# Fitting a Minibinder to a Helix-Turn-Helix Protein

An arginine projecting from a helix marked the center of this binding site, with a tyrosine one turn along and more arginines nearby. The target was a helix-turn-helix domain-containing protein from Actinomycetes, and the binder was a helical minibinder of 77 residues.

Target sequence: MTTYPPTAPLQDPDLSQELLTVPQVMARLQLGRSAVYDLLRSGQLASITLGRARRIPAHALTDFIRARIEQEAAA

Starting binder: GPPPDDDDLDLRAFVLDVIAALEAGGIDDETYFRLFDRFAKTPAQRRRIDEIFNEIETGFGEEAIEAARRILREASS

Modelled complex:
């Protein structure tokens, strides 16, 4: 089965769940470290630990941004 | 401006706790939460702590400990 998906493995759902570091999340959300950890503790951002590294799936950011936009725009 | 962000951070105590955690193998989520809860009571304190962690965590292991010790020396004046 060699019809193309090979170039797209980087685009499949598993890879679209790219894992981000806390500094990357800080940059993307324009938030400080403490604010990001608040989001992690409250469960608004899912995360995992790989060895000594903390990782946040990219979809967690998308979900958070969407929820906050819908919450504030509904006002 | 003249209204400085007077963070009133107990910088010495904070950095000592950070060093202890780094020497114990690193700072996990629970340690981050504990440090934030204990020391980051005001927005200015939170900003200062964020800056300190950014400085310390440009490296890892001994580099992070050395960065924290440098900050401690500056705080101890």
């Amino acid at each position: 089965m060699t019809t193309y998906p090979p170039t797209a493995p980087l685009q499949d759902p598993d890879l679209s769940q790219e894992l981000l570091t806390v500094p990357q999340v800080m940059a993307r959300l324009q938030l400080g470290r403490s604010a990001v950890y608040d989001l992690l503790r409250s469960g608004q951002l899912a995360s995992i630990t790989l060895g000594r590294a903390r990782r946040i799936p990219a979809h967690a950011l998308t979900d958070f941004i969407r929820a906050r936009i819908e919450q504030e725009a509904a006002a | 401006g003249p209204p400085p962000d007077d963070d009133d951070l107990d910088l010495r105590a904070f950095v000592l706790d950070v060093i202890a955690a780094l020497e114990a193998g690193g700072i996990d989520d629970e340690t981050y939460f504990r440090l934030f809860d204990r020391f980051a009571k005001t927005p200015a304190q939170r900003r200062r702590i964020d800056e300190i962690f950014n400085e310390i965590e440009t490296g890892f292991g001994e580099e992070a400990i050395e960065a924290a010790r440098r900050i401690l020396r500056e705080a101890s004046s």

All structures and binding effects described here came from computation, not measurement. Each variant was made from, and compared with, the best design at that point, called the parent.

At the start, binder helix 2 laid Y32, F33 and F36 along the target helix bearing R33, Y37 and R41. From binder helix 3, D50 hydrogen-bonded to target S34, and E57 formed a salt bridge with target R33.

## The helical face and its adjoining loop

The first variant combined F33Y, F36Y and E57D. Binder F33 had rested against target Y37 and R41, F36 against target R33, S34 and Y37, and E57 had paired with target R33. Together, the swaps likely made a looser binder in the model. No reliable pose emerged, so the added hydroxyls and the shorter acid all remained suspects.

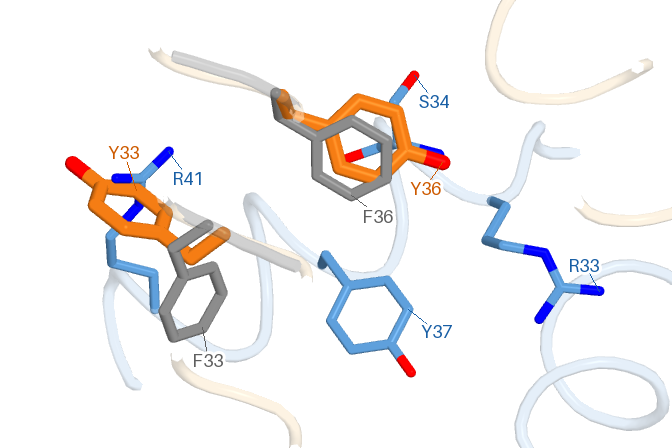
F36Y and F33Y laid onto the parent's pose near target R33, S34, Y37 and R41, with old side chains gray, new ones orange and target residues blue. Here and below, any dashes link polar atoms that lie close in one sampled model; the text goes by what most predictions agree on, which may be fewer bonds.

D50S replaced an aspartate that touched target G32 and hydrogen-bonded to both the backbone and side chain of target S34. With serine there, the binder was predicted to bind much more loosely and could not be placed with confidence. Short, neutral serine probably could not reproduce the carboxylate's bonds.

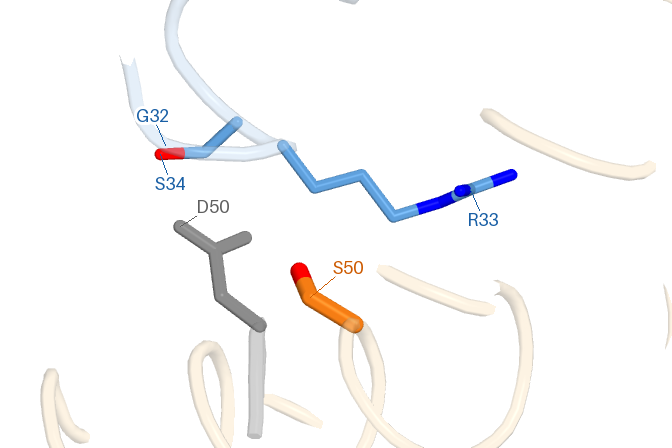
D50S beside target G32, R33 and S34.

F36E, F53L and N54D came together. Binder F36 had covered target R33, S34 and Y37, F53 had leaned on target R33, and N54 had grazed target M26. Per the model, the trio probably lowered affinity sharply, leaving the pose uncertain. Trading an interface ring for a charge was a plausible cause, though that swap was never isolated.

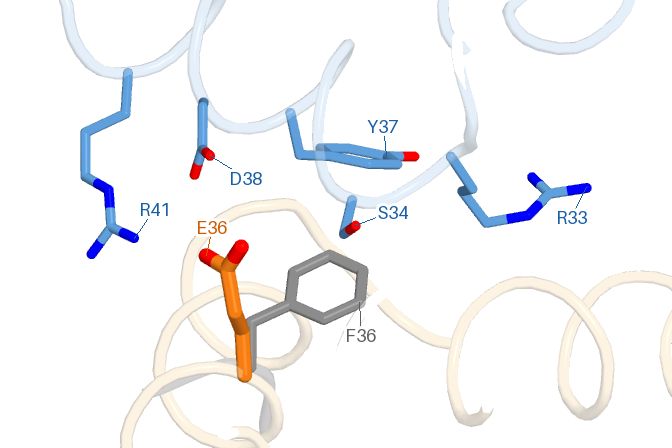
F36E laid onto the parent's pose, with target R33, S34, Y37, D38 and R41.

G59Y put a large ring on a loop glycine that had no lasting target contact. In this model, it appeared to leave the binder worse at binding, with no dependable pose. The contacts offered no explanation, although the loop may have needed glycine's backbone freedom.

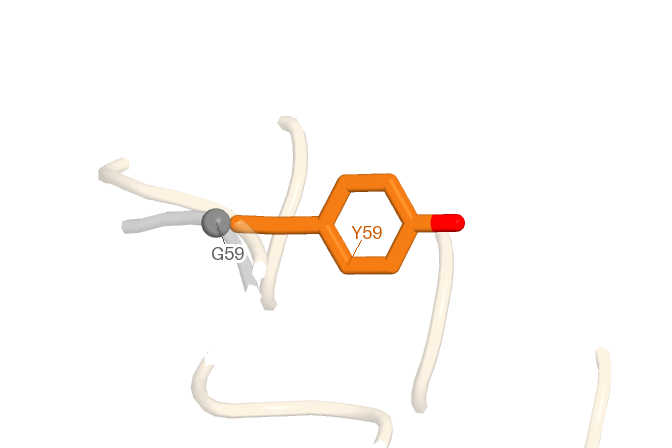
G59Y laid onto the parent's pose, with no target residue near enough to draw.

## The start of helix 2 and its surroundings

D29P removed an aspartate that lay against target R54 and formed a salt bridge with it. Predicted affinity turned out much higher, and this variant became the parent.

The binder shifted, seating P29 against target Y37, L40 and R41. The backbones of binder L22 and I27 gained hydrogen bonds to target R52 and R54, respectively, and binder E30 met target R41. Meanwhile, binder F36 left target R33, S34 and Y37. Proline fits well near the start of a helix, and its compact nonpolar ring probably suited this patch. The new arrangement apparently outweighed the lost salt bridge.

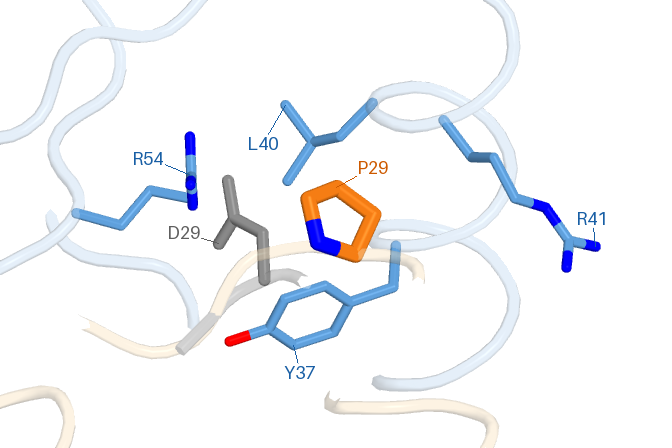
D29P among target Y37, L40, R41 and R54.

Q45S shortened a helix 3 glutamine that made no regular contact with the target. The modelled binder was likely neither tighter nor looser, and the parent was kept. Serine also stayed clear of the target, which probably explained the indifference.

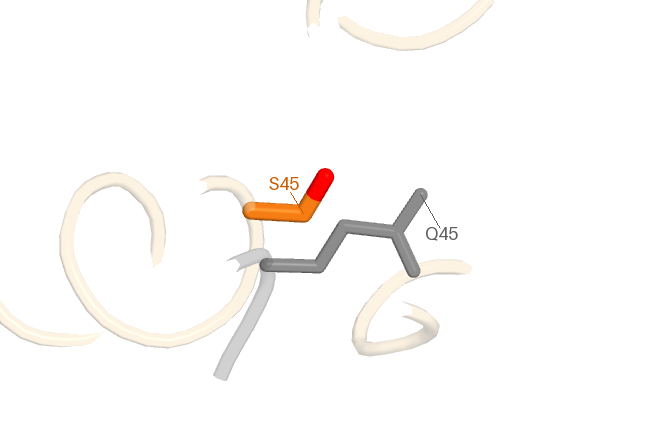
Q45S, with no target residue close enough to show.

I27S, E30Q and G61Q were tried together. The backbone of binder I27 had bonded to target R54, E30 had touched target R41, and G61 had shared a backbone hydrogen bond with target G51. Once these swaps were made, the binder was expected to bind far more loosely, and its placement became unclear. Backbone bonds depend on local shape, which any of the swaps might have disturbed.

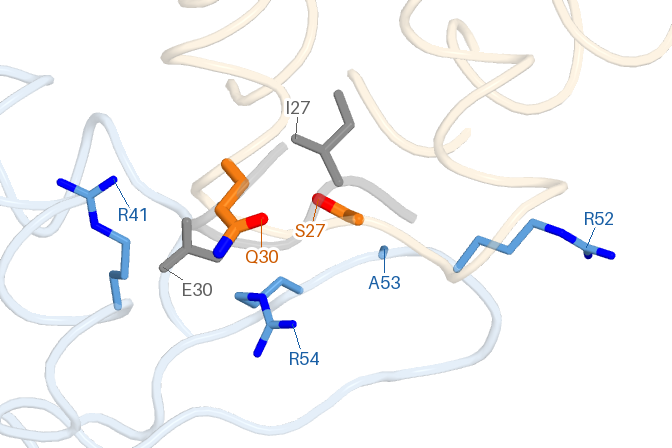
I27S and E30Q near target R41, R52, A53 and R54.

## Around the target's helical arginines

F53L, now alone, exchanged the ring lying on target R33 for a branched side chain. Per the model, it probably did not alter affinity, and it was not kept. Leucine still met target R33, suggesting that nonpolar bulk sufficed. Binder T58 gained a backbone bond to target R55 and binder E62 a salt bridge to target R52, while binder E30 lost its packing against target R41.

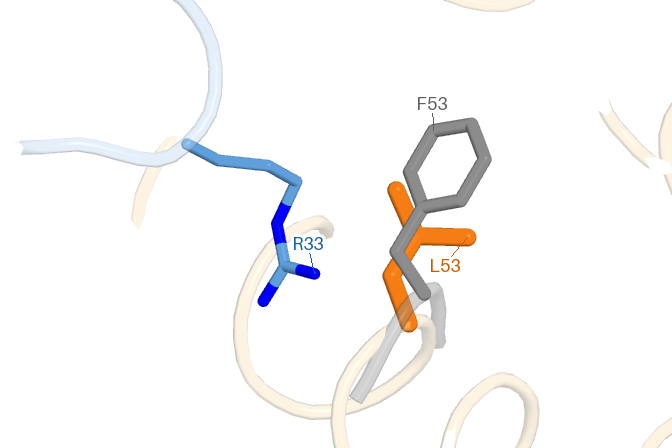
F53L beside target R33.

E57W replaced a glutamate that, in this parent, touched target V22 and P23, paired with target R33, hydrogen-bonded to target Y37 and bonded through its backbone to target R55. In this model, the swap appeared to leave the binder far worse at binding.

Tryptophan merely lay against target R33 and Y37. Binder P29 gained contact with target R54, but the backbone bonds from binder L22 and G59 disappeared, as did the contact of binder F60 with target L50. Bulk seemed a poor substitute for a well-placed charge.

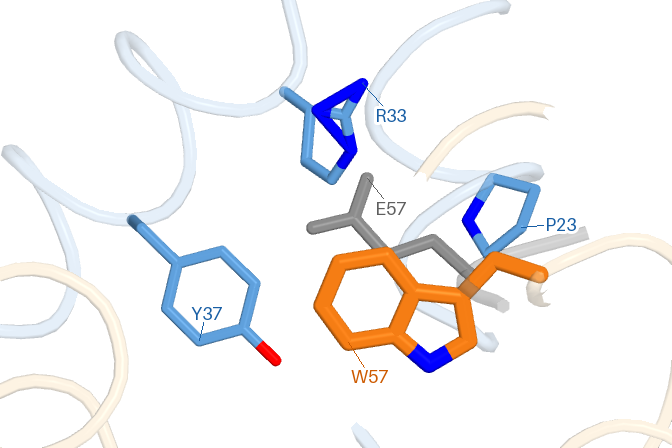
E57W with target P23, R33 and Y37, the parent laid onto the new pose.

E30Y changed the glutamate resting on target R41. Computed affinity turned out essentially unchanged, so the parent stayed. Tyrosine rested on the same arginine, perhaps offering a ring face in place of charge attraction.

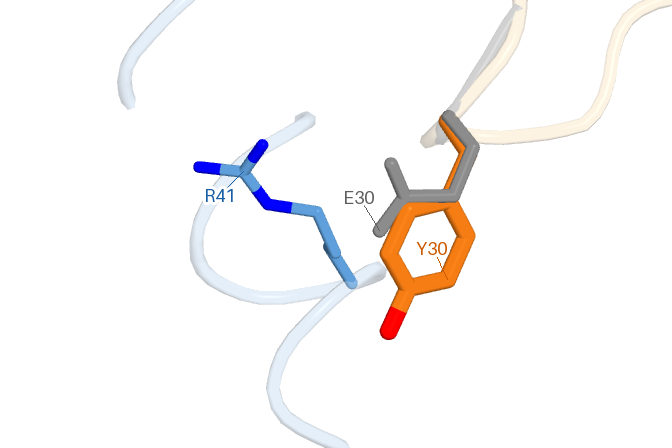
E30Y beside target R41.

## The binder's flank and the target's strands

I65Q placed a polar amide where a helix 4 isoleucine met target R52. It likely made a much looser binder in the model, with no trustworthy pose. Isoleucine may have supported both the arginine's nonpolar stem and the binder's own packing.

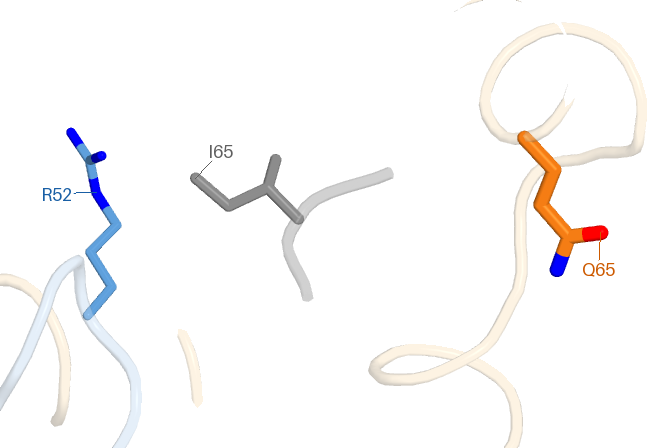
I65Q laid onto the parent's pose near target R52.

The next variant joined F53L, E55R and F60P. Binder F53 had touched target R33, E55 had lacked a steady partner, and F60 had lain against target L50. With all three in place, the binder was predicted to bind more tightly, and it became the parent.

Binder L53 retained the contact with target R33, the new arginine found no lasting partner, and P60 only brushed target R55. Binder E57 lost its packing against target Y37. These contacts did not explain the gain. Since F53L alone had been neutral, altered charge, a stiffer loop or the combination may have mattered.

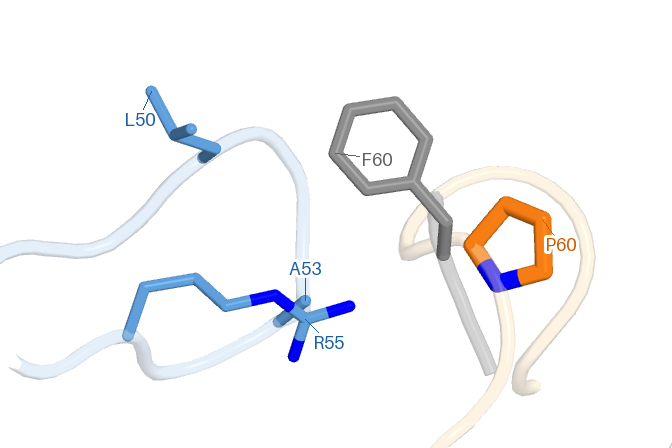
F60P near target L50, A53 and R55.

L16R introduced a charge at a helix 1 position with no persistent target contact. Per the model, it probably lowered affinity greatly. The arginine also stayed off the target, yet the pose moved. Binder P29 reached target R54 and binder F36 returned to target S34 and Y37, while binder L22 and I27 lost their backbone bonds. The leucine may have helped hold the binder's helices in register.

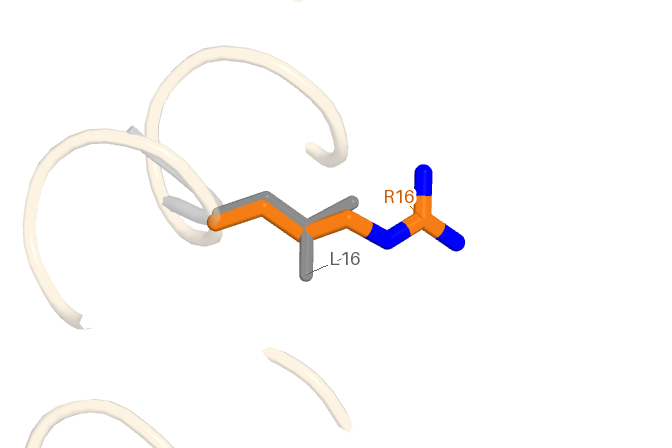
L16R, the parent laid onto the new pose, with no target residue near enough to draw.

E23Q, G25Q and N54Y followed. Binder E23 had skimmed target R52, and G25 target T49, G51 and R52, whereas N54 sat against target P23 and hydrogen-bonded to target R33. In this model, the swaps appeared to leave the binder much worse at binding, without a settled pose. Tyrosine might have crowded target R33, or losing glycine might have strained the loop, but the effects could not be separated.

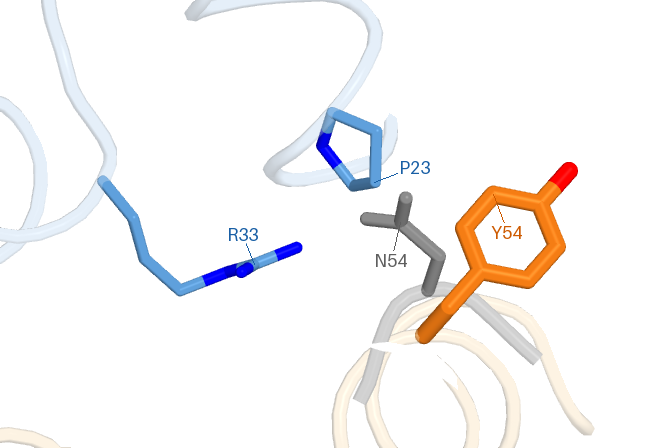
N54Y beside target P23 and R33.

## Helix 2 and the amino terminus

F33Y added a hydroxyl to the binder ring nestled among target S34, Y37, D38 and R41. Predicted affinity turned out far lower. Tyrosine still touched target Y37 and R41 and made hydrogen bonds to target S34 and D38, but binder E57 lost its contact with target V22 and its backbone bond to target R55. Accommodating the hydroxyl probably cost more elsewhere than its bonds repaid.

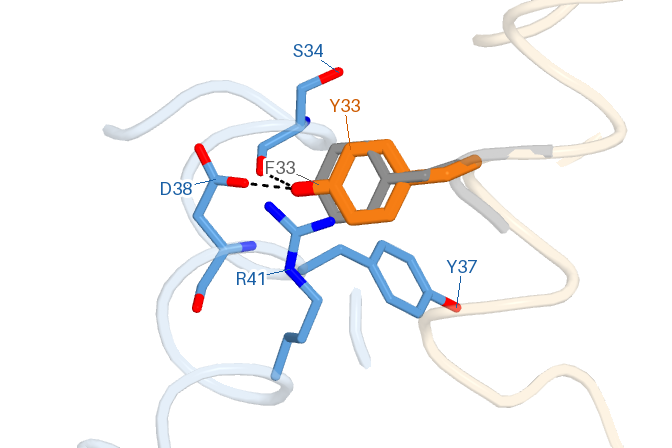
F33Y among target S34, Y37, D38 and R41.

P4A altered a proline near the binder's amino terminus that had no stable target contact. The modelled binder was likely no tighter or looser, and the swap was dropped. Alanine made no lasting contact either, consistent with a position outside the interface.

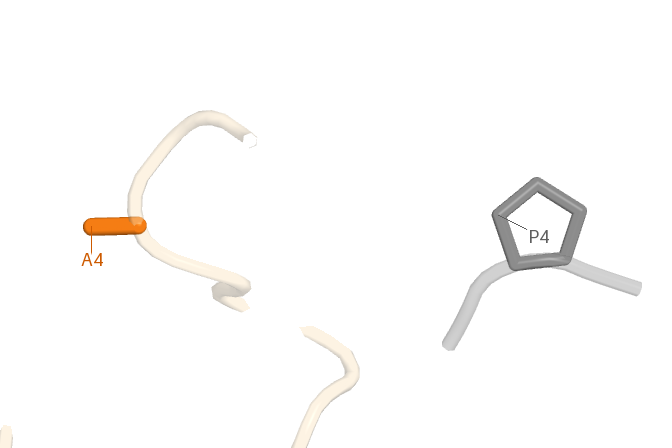
P4A, the parent laid onto the new pose, with no target residue close enough to show.

E30K reversed the charge of a glutamate that now only grazed target R41. With lysine installed, the binder was expected to bind much more loosely. The lysine held no steady target contact. Because uncharged tyrosine had been tolerated here in an earlier parent, repulsion from target R41 seemed likelier than a strict need for an acid.

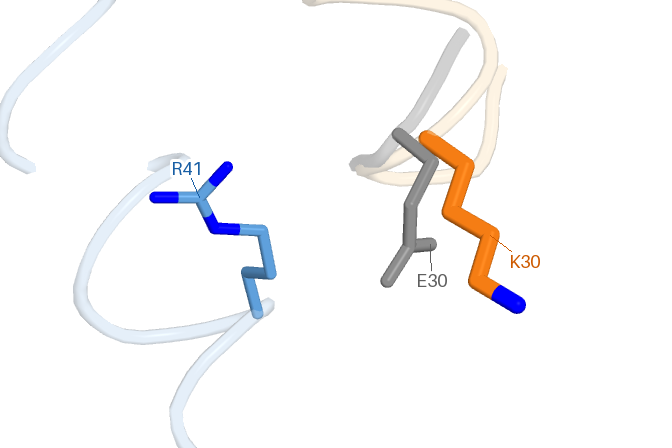
E30K beside target R41.

## The whole interface

The best design carried D29P, F53L, E55R and F60P. It had a confidently modelled interface and was predicted to bind far better than the starting binder.

Final binder: GPPPDDDDLDLRAFVLDVIAALEAGGIDPETYFRLFDRFAKTPAQRRRIDEILNRIETGPGEEAIEAARRILREASS

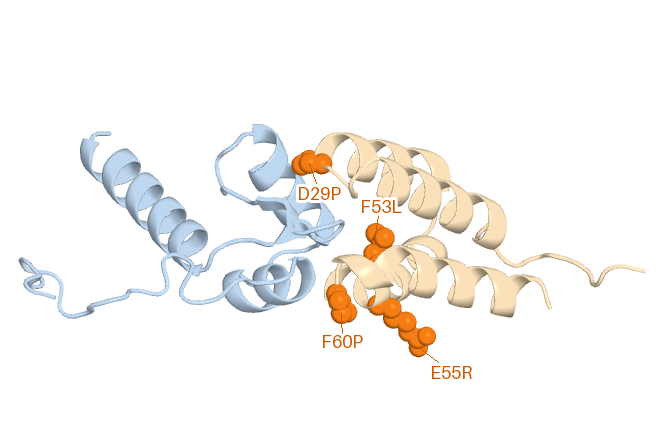
The final complex, with the target pale blue, the binder pale orange and side chains that differ from the start as orange spheres.

On binder helix 2, the predictions favored proline at position 29 against target Y37, L40 and R41, and phenylalanine at 33 along the same target helix. Binder Y32, never varied, added packing and hydrogen bonds at target S34. Around target R33, they favored acids at binder positions 50 and 57 and either leucine or phenylalanine at 53, with binder N54 supplying a hydrogen bond.

At the edge, the favored pose used backbone bonds from binder L22, I27 and G59 to target R52, R54 and R55, respectively, and nonpolar binder I65 against target R52. The predictions argued against a hydroxyl on binder F33, positive charge at binder positions 16 or 30, serine at 50, large rings at 57 or 59, and a polar amide at 65.